# Fitting a minibinder to a YjfA family protein

The surface we are looking at belonged to a YjfA family protein from Fictibacillus. The binder covered a stretch of beta strands and the loops beside them, where aromatic side chains lay among charged ones. Every effect on binding described here was predicted by computation, as was every structure, and none was measured.

The target sequence: MRWSTGCSKDARTVRSVDIVCEETDLVRGEVYIRHSNKCHASWAQVYFGFPLEKGETGNAEIRQFDSHKIFMRLYDCASPGGNGKVSPGQLSCYSAMVNNPAGNYARAQGVWSKNGIYFWGFGNTSYY

The starting binder, a helical protein of 94 residues: MLSLKERLARAVRRIIARGNDLGLLYYYGGALNNARTRIDAINAIAGFAYEVEDTSPEARELMRLLREHPESPLVDRVIADMRRGFPERIRELQ

Predicted structure:
Amino acid sequence: MRWSTGCSKDARTVRSVDIVCEETDLVRGEVYIRHSNKCHASWAQVYFGFPLEKGETGNAEIRQFDSHKIFMRLYDCASPGGNGKVSPGQLSCYSAMVNNPAGNYARAQGVWSKNGIYFWGFGNTSYY
Amino acid sequence: MLSLKERLARAVRRIIARGNDLGLLYYYGGALNNARTRIDAINAIAGFAYEVEDTSPEARELMRLLREHPESPLVDRVIADMRRGFPERIRELQ
Repeated sequence: MRWSTGCSKDARTVRSVDIVCEETDLVRGEVYIRHSNKCHASWAQVYFGFPLEKGETGNAEIRQFDSHKIFMRLYDCASPGGNGKVSPGQLSCYSAMVNNPAGNYARAQGVWSKNGIYFWGFGNTSYY
Repeated sequence: MLSLKERLARAVRRIIARGNDLGLLYYYGGALNNARTRIDAINAIAGFAYEVEDTSPEARELMRLLREHPESPLVDRVIADMRRGFPERIRELQ
């Protein structure tokens, strides 16, 4: 993470998608890509529609791709620079930042987990 | 009509075949290879499946097995097939 203290000042939401329950097809929350032009950086954020219950966690994952859309790295809310995965009673978290200068790409994924299994709910953004 | 075992094997092959990004193949193949628990292994498999956006009925059936019946002996077979599939796919693309 390069410019964490100043990057939020010019941050904007550049992509969003619903996190959909695999069992019900109902929306559980949303995942966003946040981007700072000043920092040339992107990160992911999730918001759940209501607080998580016992046994649940939530996560936001940001994926960095090079100019040829080849995967480079993944950071999440638990990575240094994030604020921790969403715990029971909470609604949101944000990931660490990836570099995303012009010509590169990022994607975000929102994850709703039960009992350690990640894929009870998912949302994937398009490339930014 | 394919049996459950045959459908799961087909789902594994389909998901692997959708892997065209060497970076993703190395990342998730490594995660699966380094998985120390059954749950870590199935999360790596599911992570890859969602990354390549396989929404086929076969892929959904596989994800349902992994999510709802993680202790099934069929999951052991899926993990073994995926562990073989990643390096094979990487070699195909290099």

A script chose the changes, all of them in the binder. Each step was made on, and compared with, the parent sequence, meaning the best design up to that point.

## 1. Position 39

Predicted binding after putting alanine in place of Ile39 was weaker. In helix 3, the isoleucine had rested against the target's Ile117, whereas alanine only grazed the target's Gly116. A methyl group was probably too short to maintain that hydrophobic contact, and Ile39 stayed.

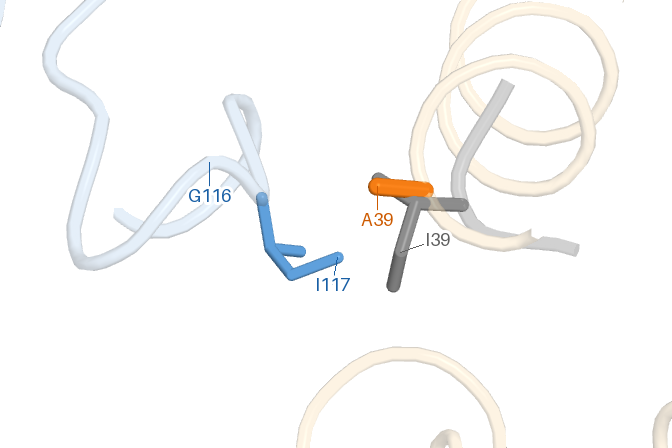
Alanine in place of Ile39, near the target's Gly116 and Ile117, with the old side chain gray, the new one orange and target residues blue. Here and below, any dashes link polar atoms that lie close in one sampled model; only those that persist from model to model count as bonds in the text.

## 2. Positions 11 and 80

With serine in place of Ala11 and glutamate in place of Ala80, the binder was predicted to hold the target about as firmly. These positions, in helices 1 and 5, made no lasting contact with the target before or after, which presumably explained the indifference. The parent sequence stood.

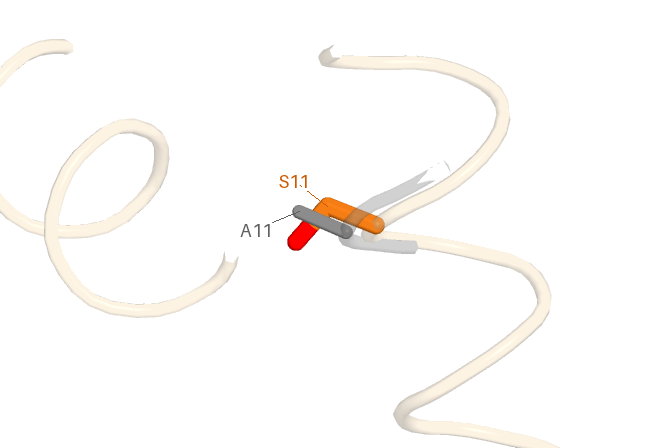
Serine in place of Ala11, with no target residue near enough to be drawn.

## 3. Positions 53 and 68

For aspartate in place of Glu53 and arginine in place of Glu68, the model expected binding to rise. At loop position 53, the shorter acid gave up a salt bridge to the target's Arg107. In helix 4, however, Glu68 had sat near the target's Glu23, negative beside negative. Arginine turned that into a salt bridge, and the binder's Arg67 also paired with Glu23. The charge reversal was the likelier source of the gain, though it was not tested alone. Both changes entered the parent sequence.

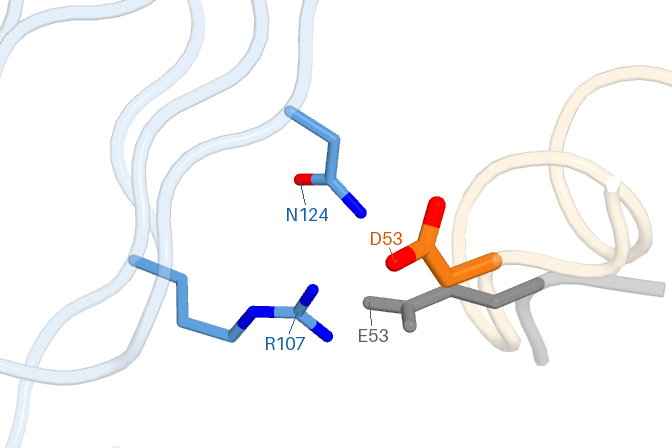
Aspartate in place of Glu53, near the target's Arg107 and Asn124.

## 4. Position 43

Binding to the target after putting tyrosine in place of Asn43 was greatly reduced in the prediction, and the binder could no longer be placed reliably. From helix 3, the asparagine had hydrogen-bonded to the backbone of the target's Gly116 and Tyr118, while lying against Tyr118. A bulky ring probably could not reproduce the close fit of that small amide. Asn43 was kept.

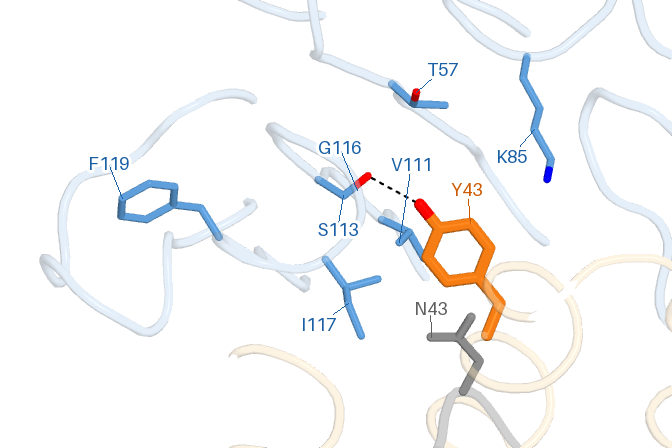
Tyrosine in place of Asn43, with target residues including Gly116, Ile117 and Phe119.

## 5. Position 51

The computed effect of aspartate in place of Glu51 was to stabilize the complex. This helix 3 residue kept both its packing and its salt bridge with the target's Arg63, and added a hydrogen bond to the target's Gln109. Being one carbon shorter seemed to seat the same charge more favorably. Asp51 joined the parent sequence.

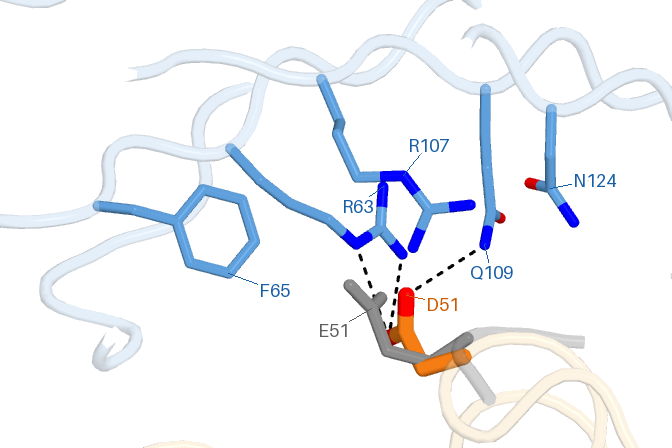
Aspartate in place of Glu51, with target residues including Arg63 and Gln109.

## 6. Positions 21 and 67

Predicted binding after putting glutamine in place of Asp21 and aspartate in place of Arg67 was far weaker, with no trustworthy arrangement of the complex. Asp21, in a loop, had touched the target's Ile70 and Phe71 and hydrogen-bonded to the Phe71 backbone. Arg67 had paired with the target's Glu23, bonded to the backbone of its Phe119, and lain against Phe119 and Trp120. An acid there would plausibly repel Glu23, but either change could have done the damage. Neither was kept.

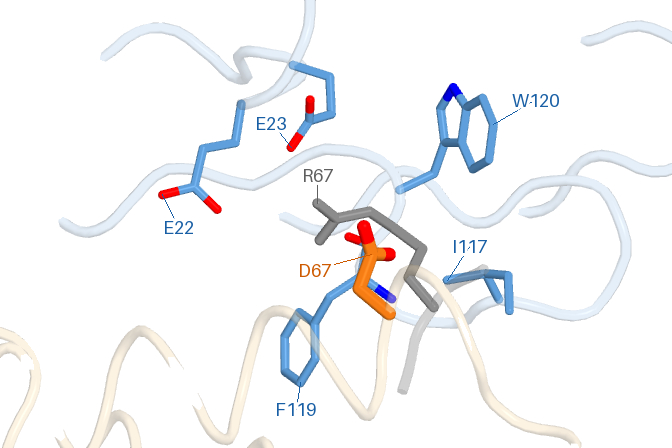
Aspartate in place of Arg67, with target residues including Glu23, Phe119 and Trp120.

## 7. Positions 24, 30 and 53

With phenylalanine in place of Leu24, glutamate in place of Gly30 and glutamate in place of Asp53, the binder was predicted to hold the target more firmly. In helix 2, Leu24 had touched only the target's Phe71, while the larger ring also reached its Arg63 and Phe65. Position 30, in the same helix, stayed clear of the target. Glu53 recovered the salt bridge to the target's Arg107. This step could not divide the credit, and all three changes went into the parent sequence.

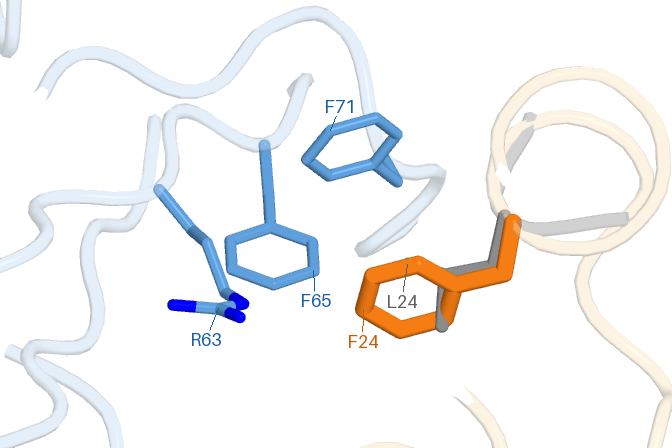
Phenylalanine in place of Leu24, beside the target's Arg63, Phe65 and Phe71.

## 8. Positions 46 and 64

For tryptophan in place of Ala46 and lysine in place of Arg64, the model expected binding to fall. In helix 3, Ala46 had sat against the target's Phe119, and tryptophan touched its Glu22 as well. In helix 4, lysine lost only a glancing contact with the target's Glu23. Despite some new packing elsewhere, the binder's Met63 left Phe119 and its Arg67 lost the backbone hydrogen bond there, suggesting that the big ring crowded its neighbors. Both changes were dropped.

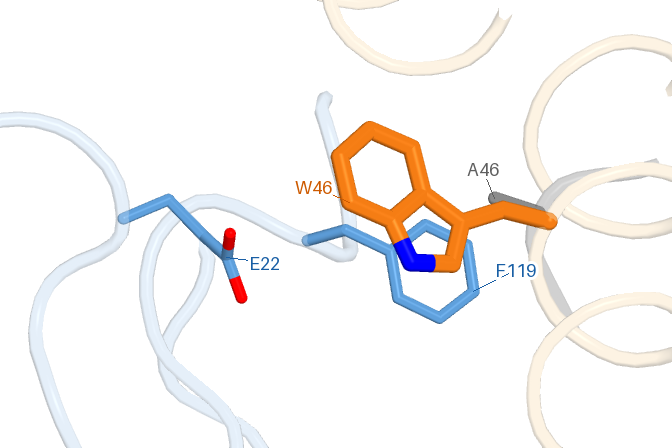
Tryptophan in place of Ala46, beside the target's Glu22 and Phe119.

## 9. Positions 27, 51 and 53

Binding after putting lysine in place of Tyr27, asparagine in place of Asp51 and valine in place of Glu53 was predicted to be sharply reduced. Tyr27, in helix 2, had covered the target's Phe71 and Leu74; lysine merely brushed Leu74. Asn51 hydrogen-bonded to the target's Arg63 but lacked the charge for a salt bridge, and Val53 lost the target's Arg107. The binder's Tyr28 also lost its hydrogen bond to Arg63. Losses of packing and charge pairing probably added up, and the parent sequence stood.

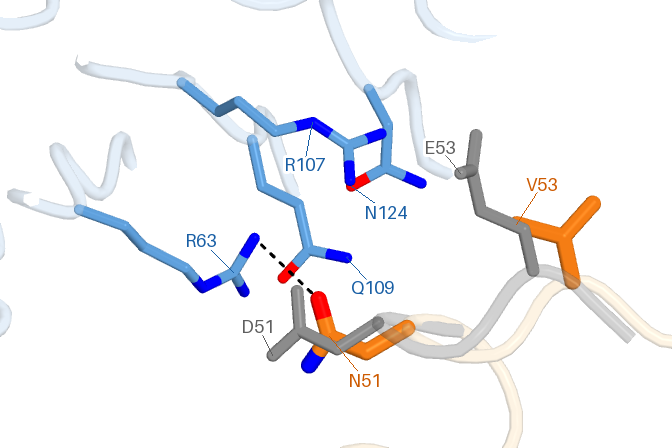
Asparagine in place of Asp51 and valine in place of Glu53, with target residues including Arg63 and Arg107.

## 10. Positions 50, 67 and 70

The computed effect of isoleucine in place of Tyr50, isoleucine in place of Arg67 and aspartate in place of Pro70 was to destabilize the complex severely. In helix 3, Ile50 still met the target's Phe119 and Phe122 but lost the tyrosine's hydrogen bond to its Glu22. Ile67 gave up all of the arginine's contacts and only skimmed the target's Ile117, which loop position 70 no longer brushed. Other contacts rearranged too. Losing Arg67 was a plausible cause, though not an isolated one, and nothing was kept.

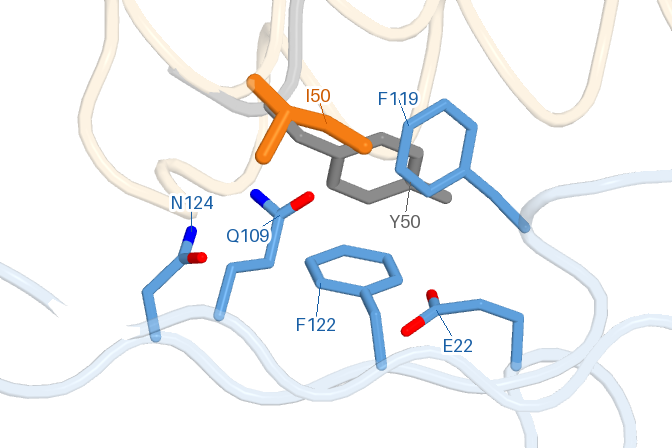
Isoleucine in place of Tyr50, with target residues including Glu22, Phe119 and Phe122.

## 11. Position 50

Predicted binding after putting leucine in place of Tyr50 was about the same. Leucine left the target's Glu22 and Phe119 but stayed against its Phe122, and a backbone hydrogen bond to its Asn124 appeared. The tyrosine hydroxyl therefore seemed dispensable. The bond from the binder's Asp51 to the target's Gln109 also vanished, so it may not fully explain step 5. The parent sequence retained Tyr50.

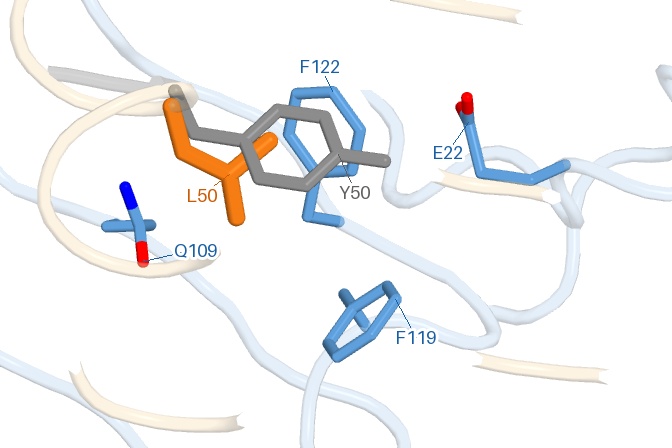
Leucine in place of Tyr50, with target residues including Glu22, Phe119 and Phe122.

## 12. Positions 24, 53 and 68

With leucine in place of Phe24, glutamine in place of Glu53 and glutamate in place of Arg68, the binder was predicted to hold the target far less firmly. Leu24 reached only the target's Phe71, and neutral Gln53 traded the salt bridge with its Arg107 for faint contacts. Glu68 lost the target's Glu23, as did the binder's Arg67. Broken charge pairs on both sides of the site were a likely explanation, and the changes were discarded.

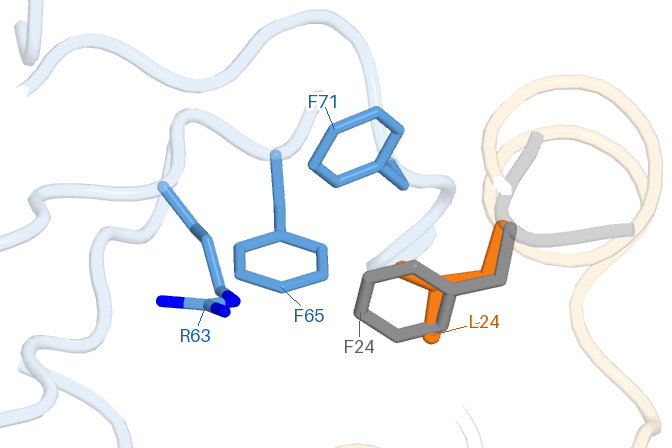
Leucine in place of Phe24, beside the target's Arg63, Phe65 and Phe71.

## 13. Position 24

For glutamine in place of Phe24, the model expected binding to fall. The ring had nestled against the target's Arg63, Phe65 and Phe71, whereas glutamine scarcely reached Phe71. A polar amide was presumably a poor partner for this largely aromatic patch, and Phe24 stayed.

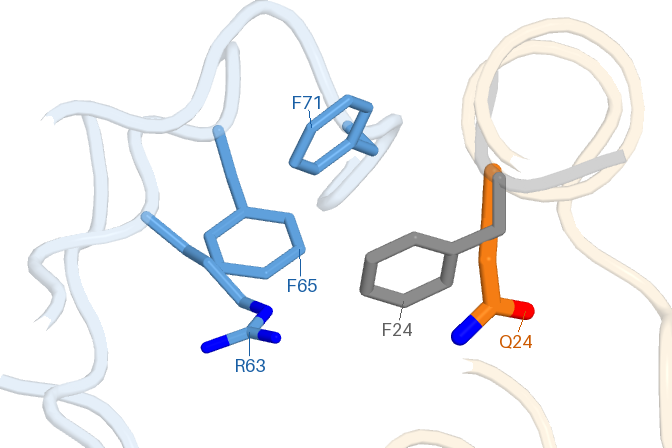
Glutamine in place of Phe24, beside the target's Arg63, Phe65 and Phe71.

## 14. Position 24

Binding after putting leucine in place of Phe24, with nothing else altered, was essentially unchanged in the prediction. Leucine gave up the target's Arg63 and Phe65 but held on to its Phe71. Hydrophobic contact with Phe71 thus seemed to be what mattered, which pointed to the other changes as the main causes in steps 7 and 12. The parent sequence kept Phe24.

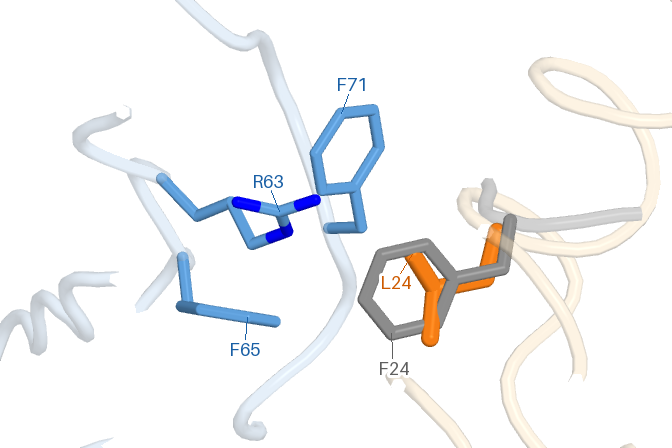
Leucine in place of Phe24, with the target's Arg63, Phe65 and Phe71.

## 15. Positions 46, 51 and 67

The computed effect of aspartate in place of Ala46, glutamate in place of Asp51 and serine in place of Arg67 was to destabilize the complex greatly, leaving no dependable binding position. With no new contacts to read, we could only infer why. Asp46 would put a charge against the target's Phe119, Glu51 undid an earlier gain, and serine lacked the arginine's reach and charge. None was carried forward.

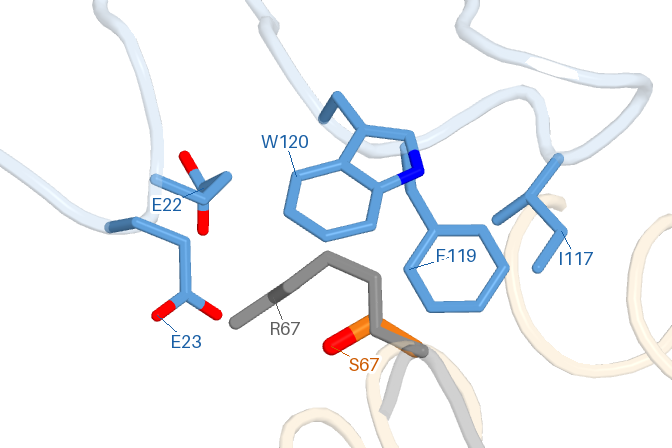
Serine in place of Arg67, overlaid on the parent's pose, with target residues including Glu23, Phe119 and Trp120.

## 16. Positions 43 and 51

Predicted binding after putting aspartate in place of Asn43 and threonine in place of Asp51 was far weaker. The binder shifted, and Asp43 lay against the target's Trp120 without the former backbone hydrogen bonds, perhaps because a carboxylate cannot donate them as an amide can. Thr51 hydrogen-bonded to the target's Arg63 but made no salt bridge. The binder's Asp21, Ile39 and Ile42 all lost packing. The causes could not be separated, and the parent sequence stood.

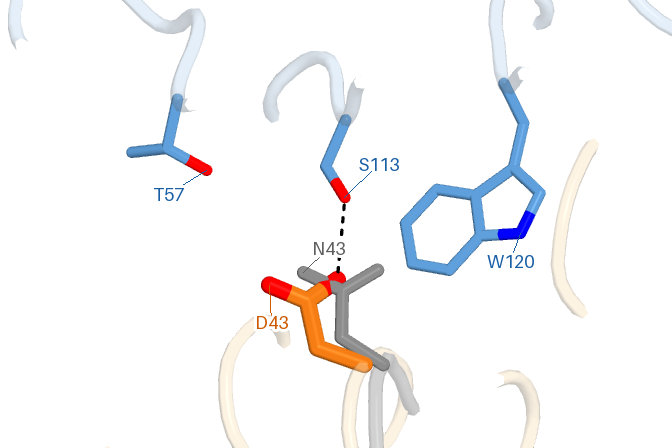
Aspartate in place of Asn43, with the old binder overlaid on the new pose, near the target's Thr57, Ser113 and Trp120.

## 17. Positions 28, 53 and 68

With phenylalanine in place of Tyr28, aspartate in place of Glu53 and histidine in place of Arg68, the binder was predicted to hold the target less firmly. Without its hydroxyl, position 28 in helix 2 lost its hydrogen bond to the target's Arg63, and Asp53 again fell short of the target's Arg107. His68 touched the target's Glu23 and Trp120, but offered Glu23 a hydrogen bond instead of a salt bridge. Each loss may have contributed, and none of the changes was kept.

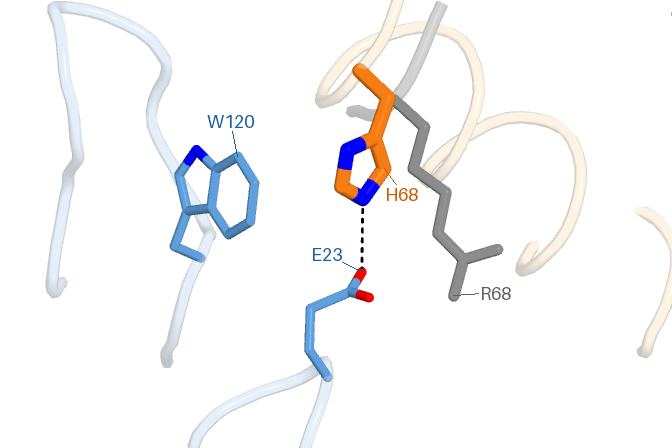
Histidine in place of Arg68, beside the target's Glu23 and Trp120.

## What the predictions favored

The best design came from step 7. It differed from the start by Phe24, Glu30, Asp51 and Arg68, and was predicted to bind far better, with a confidently modelled interface.

Its sequence: MLSLKERLARAVRRIIARGNDLGFLYYYGEALNNARTRIDAINAIAGFAYDVEDTSPEARELMRLLRRHPESPLVDRVIADMRRGFPERIRELQ

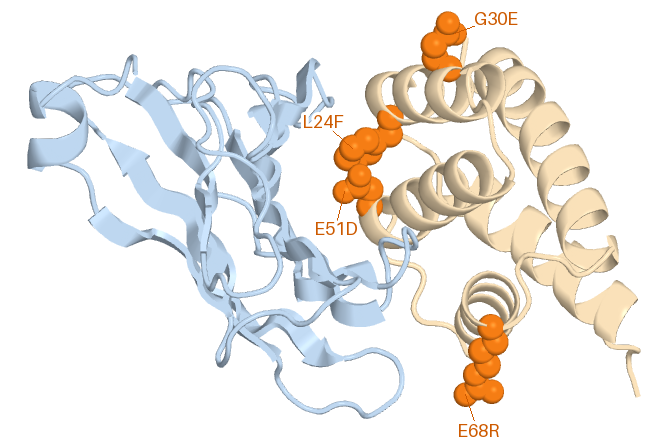
The whole final complex, with the target pale blue, the binder pale orange and the side chains that differ from the start as orange spheres.

The predictions favored hydrophobic cover for the target's exposed nonpolar residues. That meant phenylalanine or leucine at binder position 24 against Phe71, isoleucine at 39 against Ile117, and tyrosine or leucine at 50 against Phe122. The binder's Ile42, Ala46, Met63 and Leu66 surrounded the target's Phe119, and its Asn43 supplied a compact amide for the nearby loop backbone.

They also favored opposite charges at the right reach: aspartate at binder position 51 for the target's Arg63, glutamate at 53 for its Arg107, and arginines at 67 and 68 for its Glu23. Of these, only Asp51 was tested alone. The binder's Asp21, Tyr27 and Tyr28 were likewise changed only in combination, so the case for keeping them was tentative.

Judged singly, the things to avoid were glutamine at 24, alanine at 39 and, above all, tyrosine at 43. The combined changes also argued against bulk or charge at 46, neutralizing the acids at 51 and 53, and giving up the positive charges that faced the target's Glu23.